# Antibody mutations against a Streptomyces family I36 peptidase inhibitor

Target, peptidase inhibitor family I36 from Streptomyces: MAGPATADSSGASAAECPPGGSLCLYEGTDFTGERFTVSSLGPGGVCVSLVDHGWGDRARSAINTHSGHAAMFLNDDCLGGPYQVPGNSSLADFGSFVPKSVWVPAD

Starting antibody Fv, numbered sequentially along each chain: VH: EVQLVQSGAEVKKPGSSVKVSCKASGYDITEYYMHWVRQAPGQSLEWIGYINPKYGLADYNQKFKNRATLTVDNPTNTAYMELSSLRSEDTAFYYCVNFEKTIDYWGQGTLVTVSS VL: DIQLTQSPSTLSASVGDRVTITCRASESISGFGRNFLTWFQQKPGKAPKLLMYAGSKLGSGVPSRFSGSGSGTEFTLTISSLQPDDFATYYCQQSGDGKWSFGQGTKVEVK

Folding the sequences together gives this model.
């Protein structure tokens, strides 16, 4: 069950990931290609379906500007995981893990 | 109707390889991760790995990483599991399986017997 | 690797009995608002069938006499009133580290 969240797609580089509370997912490795941005709008963490936003099985790298951990999941509804993206860090290549949903903390 | 249909039983000698097929019908194989699981007769289930069929990217149980290869052929809607350097303890039923949240689809199982 | 231990390994029961099976994980398989624990039912000669997912949610078509509970490292599967169709082997499975592992199974058999 998804709570309040914002999600946005753009063709932006790694330098454009909003600071202070975003999970930026990139279509290519090394933060290349289109970007999809996820943040929690409410007081708690939230599960966001990438499939519902046309981003299922698309993301290959991420930058997490939240202070808390985010997580990625093989299946929708935050099932089939987790694979963590630590707070204030990035993953340049997900390898075989291509997510269908993510969980982002409140920040 | 969604079905996963696997290739038939195989008898193999130690040191050889086996390749089990899993053909999907009723859905597009690229929509869901395909897992492979085996079960030796009378024993528990053992996970081999999964493949993202859209990209052909696989991850494995560390036990099988050097011997198992998971692939897909999207035009034929078919997934494959290959296990090399077979030993007698690889005798088992091999299953392909995918999951939606509340629904699991299993192949019928393929018995692979490894004997000299 | 996360190891799962089920208890008991074998359980003798009669129709109508309340049955409880425990699955213990070597480390927590909860987080991000989820329990990463699945229960399967398997009958002889058949592939396993999903029974419960996310620790406590019923799989499709599964009767409400099945329930699941627990979090962290300890989970239970309960059958409130055992039916003839419920004599089977039950497996727990975890995905809490992004990989799968299975418990050794619990065979529920006729007393």
């Amino acid at each position: 069950m998804a709570g309040p969240a914002t999600a946005d797609s753009s063709g932006a580089s790694a330098a454009e990931c909003p600071p202070g509370g975003s999970l930026c997912l990139y279509e290519g490795t090394d933060f290349t290609g289109e970007r999809f941005t996820v943040s929690s709008l409410g007081p708690g963490g939230v599960c966001v379906s990438l499939v519902d936003h046309g981003w299922g099985d698309r993301a290959r790298s991420a930058i997490n500007t939240h202070s808390g951990h985010a997580a990625m999941f093989l299946n929708d509804d935050c099932l089939g995981g987790p694979y963590q993206v630590p707070g204030n860090s990035s993953l340049a290549d997900f390898g075989s893990f291509v997510p269908k949903s993510v969980w982002v903390p409140a920040d | 109707e969604v079905q996963l249909v696997q290739s038939g039983a195989e008898v193999k000698k130690p040191g050889s390889s086996v390749k089990v097929s899993c053909k999907a019908s009723g859905y597009d194989i690229t929509e869901y991760y395909m897992h492979w699981v085996r079960q030796a007769p009378g024993q528990s289930l053992e996970w081999i790995g999964y493949i993202n069929p859209k990209y052909g990217l696989a991850d494995y149980n560390q036990k099988f990483k050097n011997r198992a290869t998971l692939t897909v052929d999207n035009p034929t809607n078919t997934a494959y599991m290959e296990l090399s350097s077979l030993r007698s303890e690889d005798t088992a039923f091999y299953y392909c399986v995918n999951f939606e949240k509340t629904i699991d689809y299993w192949g019928q199982g393929t018995l692979v017997t490894v004997s000299s | 690797d996360i190891q799962l231990t089920q208890s008991p390994s074998t359980l003798s029961a009669s129709v109508g009995d309340r049955v409880t099976i425990t699955c213990r994980a070597s480390e927590s398989i909860s987080g991000f608002g989820r329990n990463f624990l699945t229960w399967f039912q398997q009958k002889p000669g058949k592939a396993p069938k999903l029974l419960m997912y996310a620790g406590s949610k019923l799989g499709s078509g599964v009767p409400s006499r099945f329930s699941g509970s627990g979090s962290g490292t300890e989970f239970t599967l309960t059958i409130s009133s055992l039916q003839p169709d419920d004599f089977a082997t039950y497996y727990c499975q975890q995905s809490g580290d992004g990989k799968w592992s299975f418990g050794q199974g619990t065979k529920v058999e006729v007393k």

All structures and binding outcomes here are computed predictions, not measurements.

## The heavy-chain CDR-H2 loop

Heavy-chain Lys54 hydrogen-bonds to the backbone of target Asp57. How does p.Lys54Asp compare with the starting design?

Prediction: It is far less likely to bind, by the model, and cannot be placed on the target with confidence. Repulsion between the two aspartates is a plausible cause.

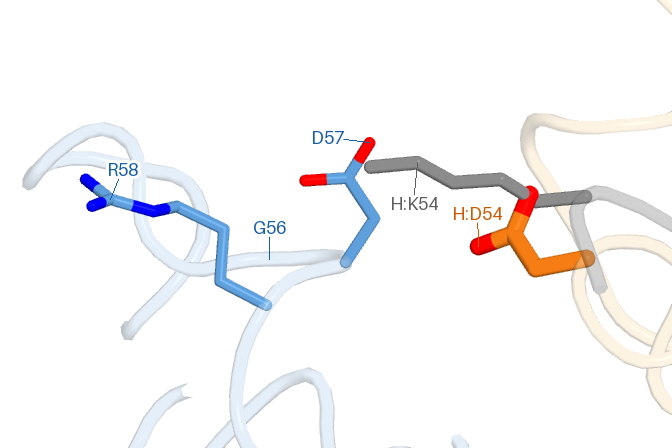
Heavy-chain p.Lys54Asp, with the old side chain gray, the new one orange, and target Gly56, Asp57 and Arg58 blue. In every panel, a dashed line is a polar contact in that particular model; the discussion ignores those that don't recur across predictions.

Heavy-chain Tyr50 rests against target Leu74. What does p.Tyr50His do?

Prediction: The design comes out behind. Histidine only grazes Leu74, suggesting that its smaller, more polar ring covers this hydrophobic residue poorly.

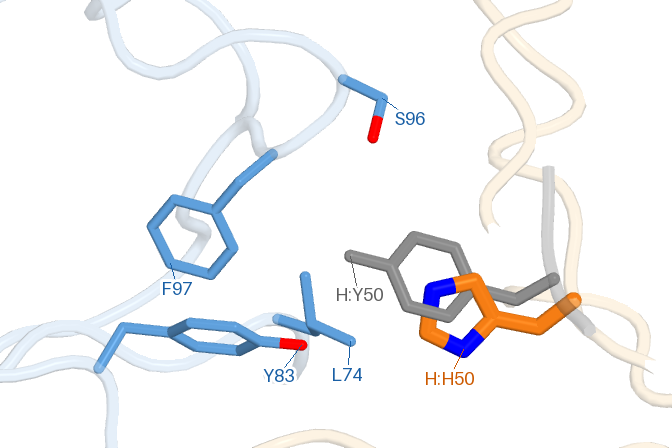
Heavy-chain p.Tyr50His with target Leu74, Tyr83, Ser96 and Phe97.

Heavy-chain Tyr55 lies against target Asp57 and Val98 and hydrogen-bonds to the Asp57 backbone. How does p.Tyr55Arg fare?

Prediction: It is predicted to be harmful. Arginine contacts Val98 and bonds to the backbone of target Gly95, but also presses against target Arg60. These like charges probably outweigh the gains.

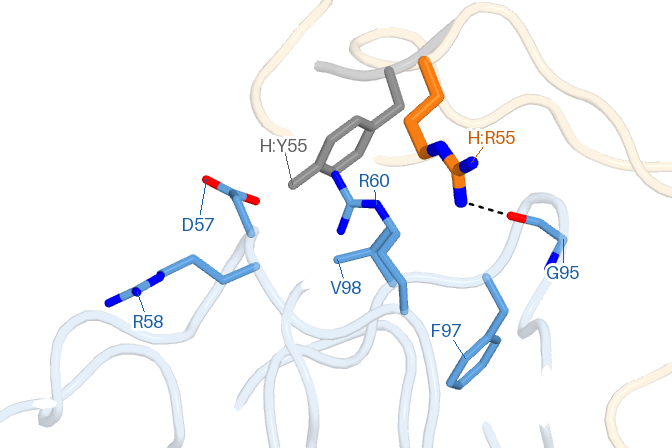
Heavy-chain p.Tyr55Arg with target Asp57, Arg60, Gly95 and Val98.

## CDR-L1 and the heavy-chain loops

Light-chain Phe36 sits on target Phe73, Gly81 and Pro82. What follows from p.Phe36Tyr?

Prediction: This comes out ahead and becomes the best design so far. Tyrosine keeps the same partners, while light-chain Phe32 gains contact with target His69. The hydroxyl shows no bond to the target, so its benefit may be indirect.

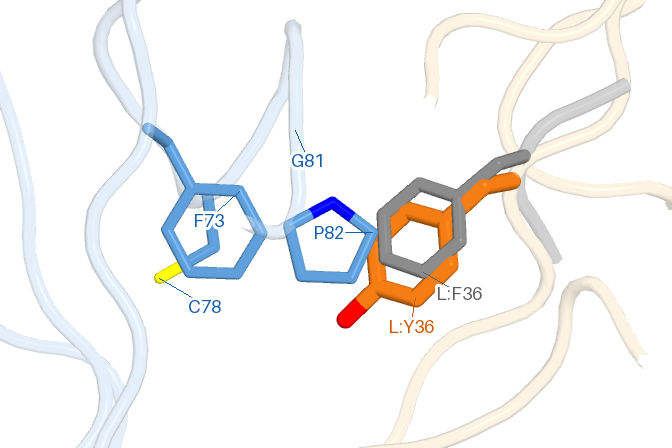
Light-chain p.Phe36Tyr with target Phe73, Gly81 and Pro82.

Heavy-chain Asp28 has no lasting contact with the target. How does p.Asp28Ser compare with the best design so far?

Prediction: The two come out about level, and the mutation is not kept. Serine finds no steady partner either, which may explain the indifference.

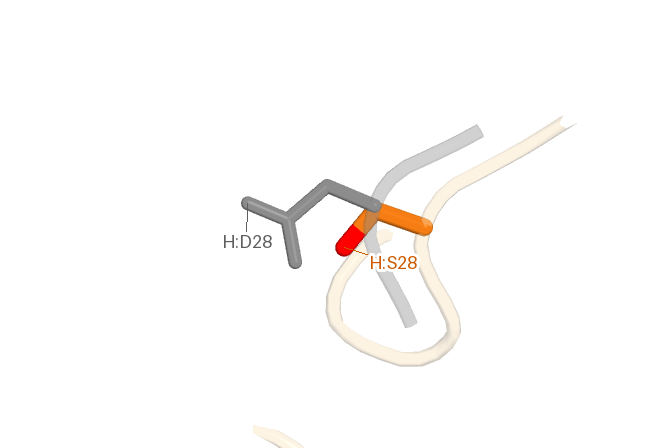
Heavy-chain p.Asp28Ser, with no target residue near enough to draw.

What happens when heavy-chain p.Tyr55Phe removes the hydroxyl that bonds to the backbone of target Asp57?

Prediction: The mutation is predicted to be harmless, though it is not carried forward. The ring still meets target Asp57 and Val98, so the hydrogen bond appears dispensable.

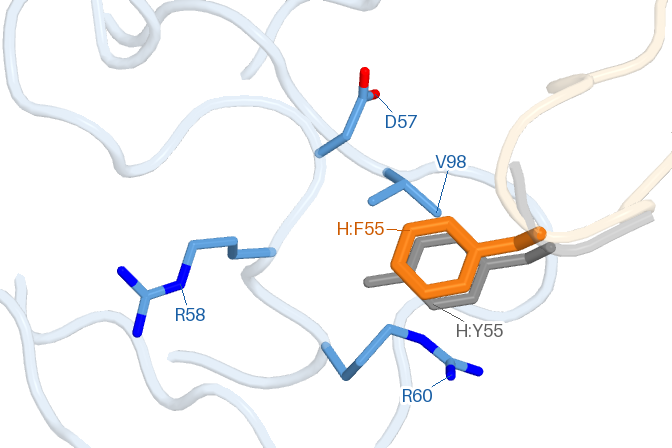
Heavy-chain p.Tyr55Phe with target Asp57, Arg60 and Val98.

Light-chain Tyr36 covers target Phe73, Gly81 and Pro82. What is the effect of p.Tyr36Ile?

Prediction: Binding becomes less likely, by the model. Isoleucine retains only Pro82, and some heavy-chain contacts disappear too. A flat ring seems to span this surface better than a short, branched side chain.

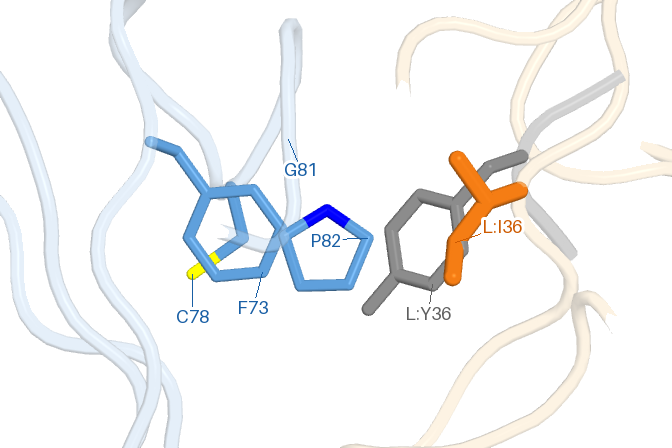
Light-chain p.Tyr36Ile with target Phe73, Gly81 and Pro82.

## CDR-H1 and CDR-H2

Heavy-chain Tyr33 touches target Leu74 and Lys100 and hydrogen-bonds to the backbone of target Val98. How does p.Tyr33Leu fare?

Prediction: It comes out about even, and tyrosine stays. Leucine holds only Leu74. Changes elsewhere, including a new salt bridge from heavy-chain Lys101 to target Asp76, may compensate.

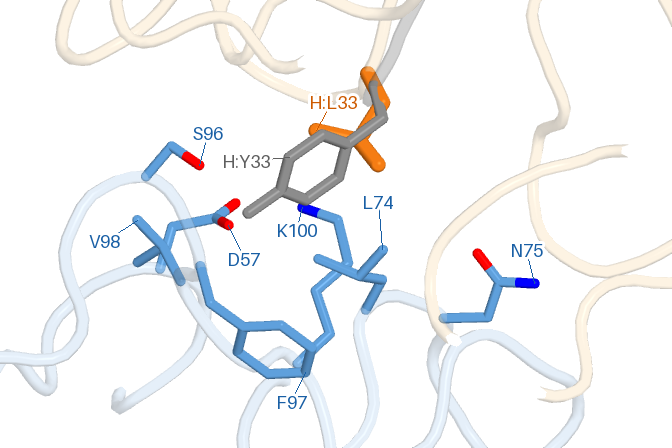
Heavy-chain p.Tyr33Leu with target Leu74, Val98 and Lys100.

What if heavy-chain p.Tyr55Gly removes the side chain lying against target Asp57 and Val98?

Prediction: The design falls far behind. Glycine makes no stable contact, and heavy-chain Asn52 loses its hydrogen bond to Asp57. Lost packing and a more flexible loop could both contribute.

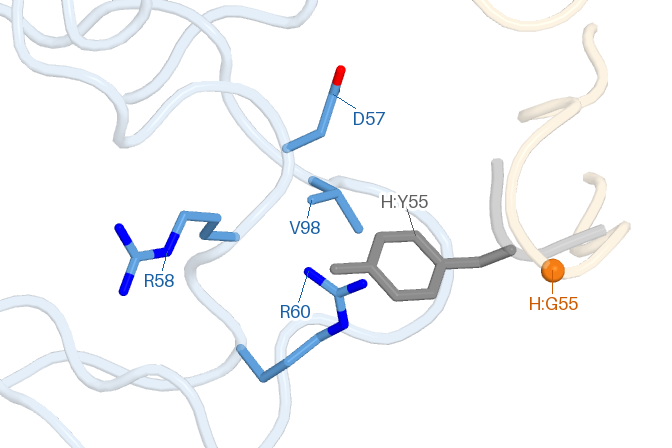
Heavy-chain p.Tyr55Gly with target Asp57, Arg60 and Val98.

Heavy-chain Leu57 leans on target Ser96. What does p.Leu57Ile change?

Prediction: It is predicted to be very harmful. Isoleucine also meets Ser96, so the contacts do not explain the result.

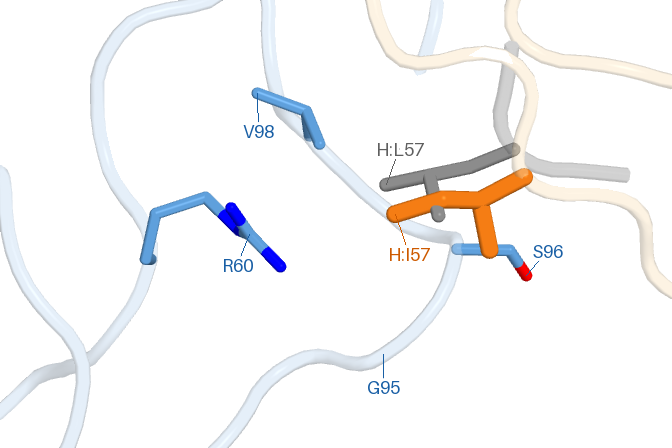
Heavy-chain p.Leu57Ile with target Gly95, Ser96 and Val98.

Heavy-chain Tyr55 contacts target Asp57 and Val98. Where does p.Tyr55Asp leave the design?

Prediction: It is far less likely to bind, by the model. Aspartate forms a salt bridge with target Arg60, but the packing vanishes, as does the bond from heavy-chain Asn52 to Asp57. Charge pairing apparently cannot replace nonpolar bulk here, and Asp57 may repel the new acid.

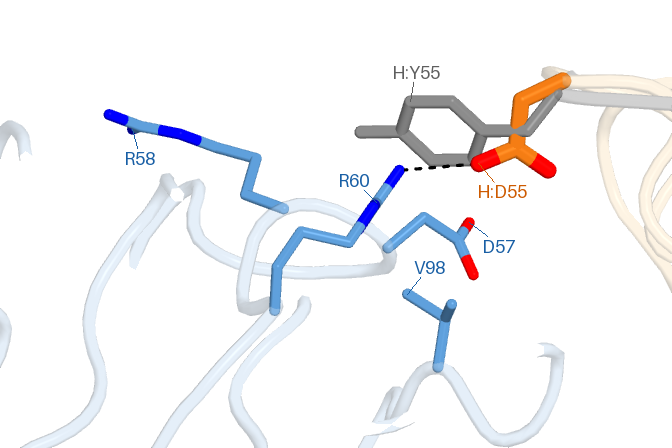
Heavy-chain p.Tyr55Asp with target Asp57, Arg60 and Val98.

In the best design so far, heavy-chain Tyr50 touches target Leu74 and Ser96 and hydrogen-bonds to the latter. What does p.Tyr50Ser do?

Prediction: The design comes out far behind. Serine has no steady partner, the antibody shifts on the target, and heavy-chain Glu31 and Tyr33 lose hydrogen bonds. The large ring probably helps seat the heavy chain.

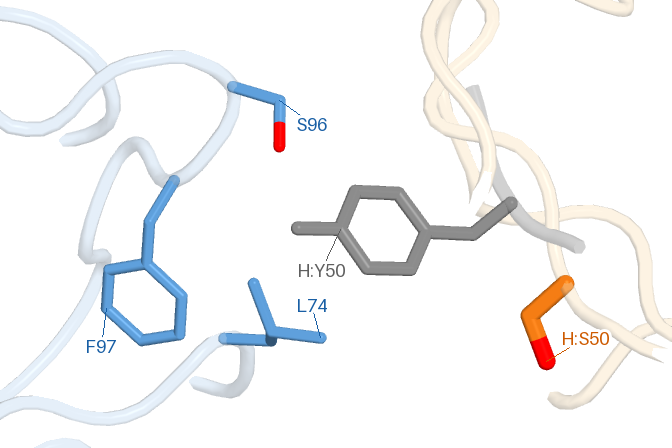
Heavy-chain p.Tyr50Ser with target Leu74, Ser96 and Phe97.

## CDR-L3 and the heavy-chain loops

Light-chain Gly96 just brushes target Gly81 and Pro82. How does p.Gly96Asp fare?

Prediction: It is predicted to be helpful and joins light-chain p.Phe36Tyr in the best design so far. Aspartate makes the same faint contacts, which leaves the gain unexplained.

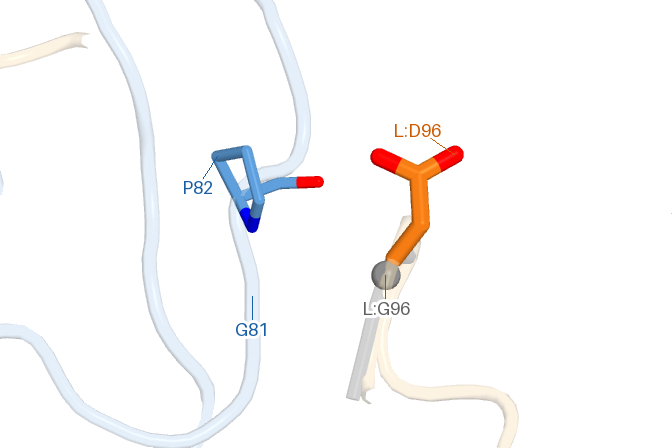
Light-chain p.Gly96Asp with target Gly81 and Pro82.

Light-chain Gly98 skims target Leu74, Gly80, Gly81 and Phe97. What follows from p.Gly98Tyr?

Prediction: The design comes out behind. Tyrosine settles against target Leu74, Tyr83 and Phe97, but light-chain Ser95 and Asp97 lose their packing with target Gly80 and Tyr83, respectively. The ring may crowd its neighbors out of place.

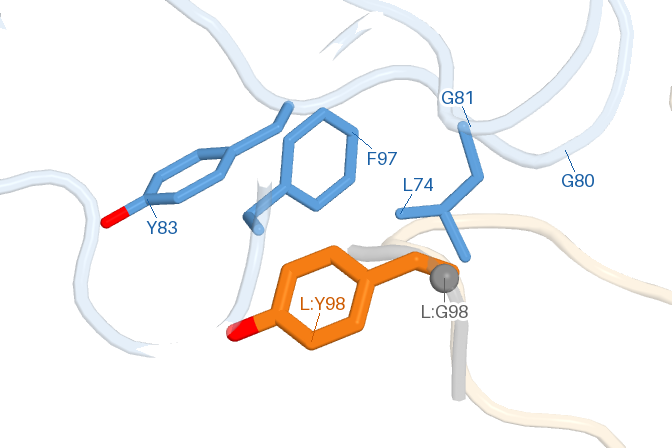
Light-chain p.Gly98Tyr with target Leu74, Tyr83 and Phe97.

What if heavy-chain p.Tyr33Gly removes the side chain that reaches target Leu74, Val98 and Lys100?

Prediction: Binding is about as likely as before, by the model, and the mutation is not kept. Glycine has no lasting contact, but heavy-chain Tyr32 now meets Lys100, perhaps filling in for the missing ring.

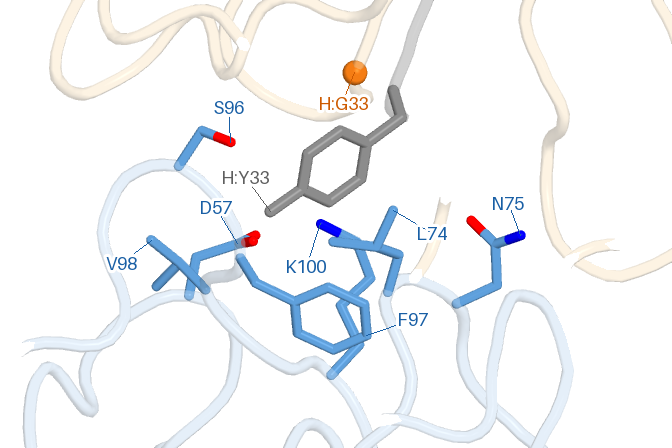
Heavy-chain p.Tyr33Gly with target Leu74, Val98 and Lys100.

Heavy-chain Tyr55 still rests on target Asp57 and Val98 and bonds to the Asp57 backbone. What is the effect of p.Tyr55Leu?

Prediction: It comes out ahead and is carried forward. Leucine keeps both packing partners without the hydrogen bond. Heavy-chain Lys54 now lies against Asp57, the heavy-chain Ala58 backbone bonds to target Ser96, and heavy-chain Tyr50 switches its bond to the Ser96 backbone. A compact hydrophobic side chain may let the loop fit more closely.

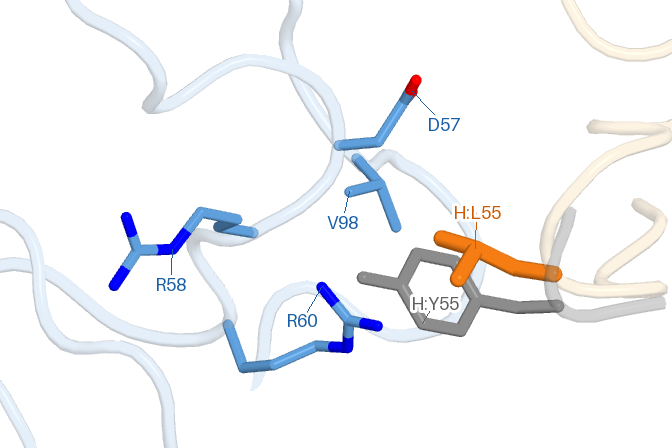
Heavy-chain p.Tyr55Leu with target Asp57, Arg60 and Val98.

Light-chain Asp96 lightly touches target Gly81 and Pro82. How does p.Asp96Ser compare?

Prediction: It is predicted to be harmful, so aspartate stays. Serine grazes only Pro82. Heavy-chain Lys101 gains a salt bridge to target Asp77, but heavy-chain Glu31 and light-chain Phe32 lose their backbone hydrogen bonds to target Lys100 and Trp103, respectively. Aspartate may act indirectly, through loop shape or charge.

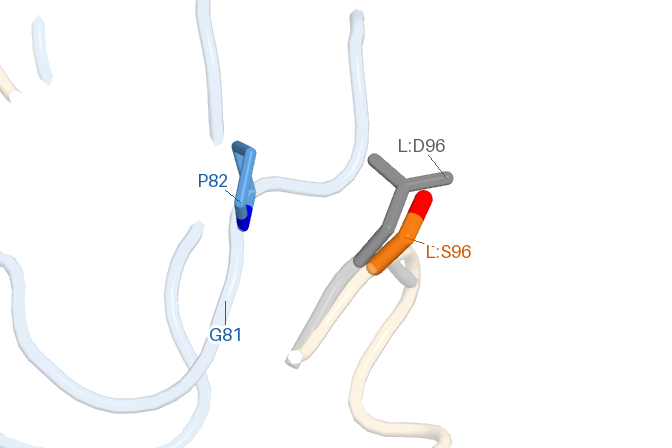
Light-chain p.Asp96Ser with target Gly81 and Pro82.

## The whole interface

The best design overall combines heavy-chain p.Tyr55Leu with light-chain p.Phe36Tyr + p.Gly96Asp. It comes out far ahead of the start in the prediction, with a confidently modelled interface.

Final sequence: VH: EVQLVQSGAEVKKPGSSVKVSCKASGYDITEYYMHWVRQAPGQSLEWIGYINPKLGLADYNQKFKNRATLTVDNPTNTAYMELSSLRSEDTAFYYCVNFEKTIDYWGQGTLVTVSS VL: DIQLTQSPSTLSASVGDRVTITCRASESISGFGRNYLTWFQQKPGKAPKLLMYAGSKLGSGVPSRFSGSGSGTEFTLTISSLQPDDFATYYCQQSDDGKWSFGQGTKVEVK

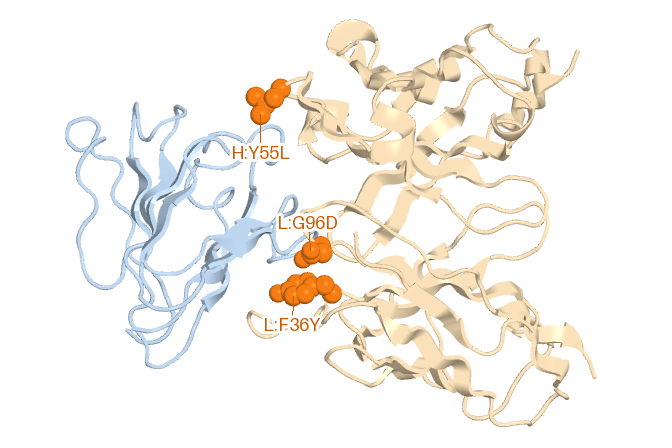
The final complex, with the target pale blue, the antibody pale orange and the mutated side chains as orange spheres.

In the heavy chain, the predictions favor a closely fitting CDR-H2. They prefer a large ring, Tyr50, against target Leu74 and Ser96, and a hydrophobic residue at position 55, leucine being the best tried, against target Asp57 and Val98. They also favor keeping heavy-chain Lys54 and Leu57, whereas heavy-chain positions 28 and 33 tolerate the smaller residues tried.

In the light chain, they favor an aromatic residue at position 36, preferably tyrosine, over target Phe73, Gly81 and Pro82, along with Asp96 and a small Gly98 in CDR-L3. Light-chain Phe32 against target Trp103 and light-chain Arg34 paired with target Asp77 also belong to the modelled interface, though neither is varied.

The predictions argue against shrinking heavy-chain Tyr50, reversing the charge of heavy-chain Lys54, placing a charge or glycine at heavy-chain position 55, using isoleucine at heavy-chain 57 or light-chain 36, and adding a bulky ring at light-chain 98.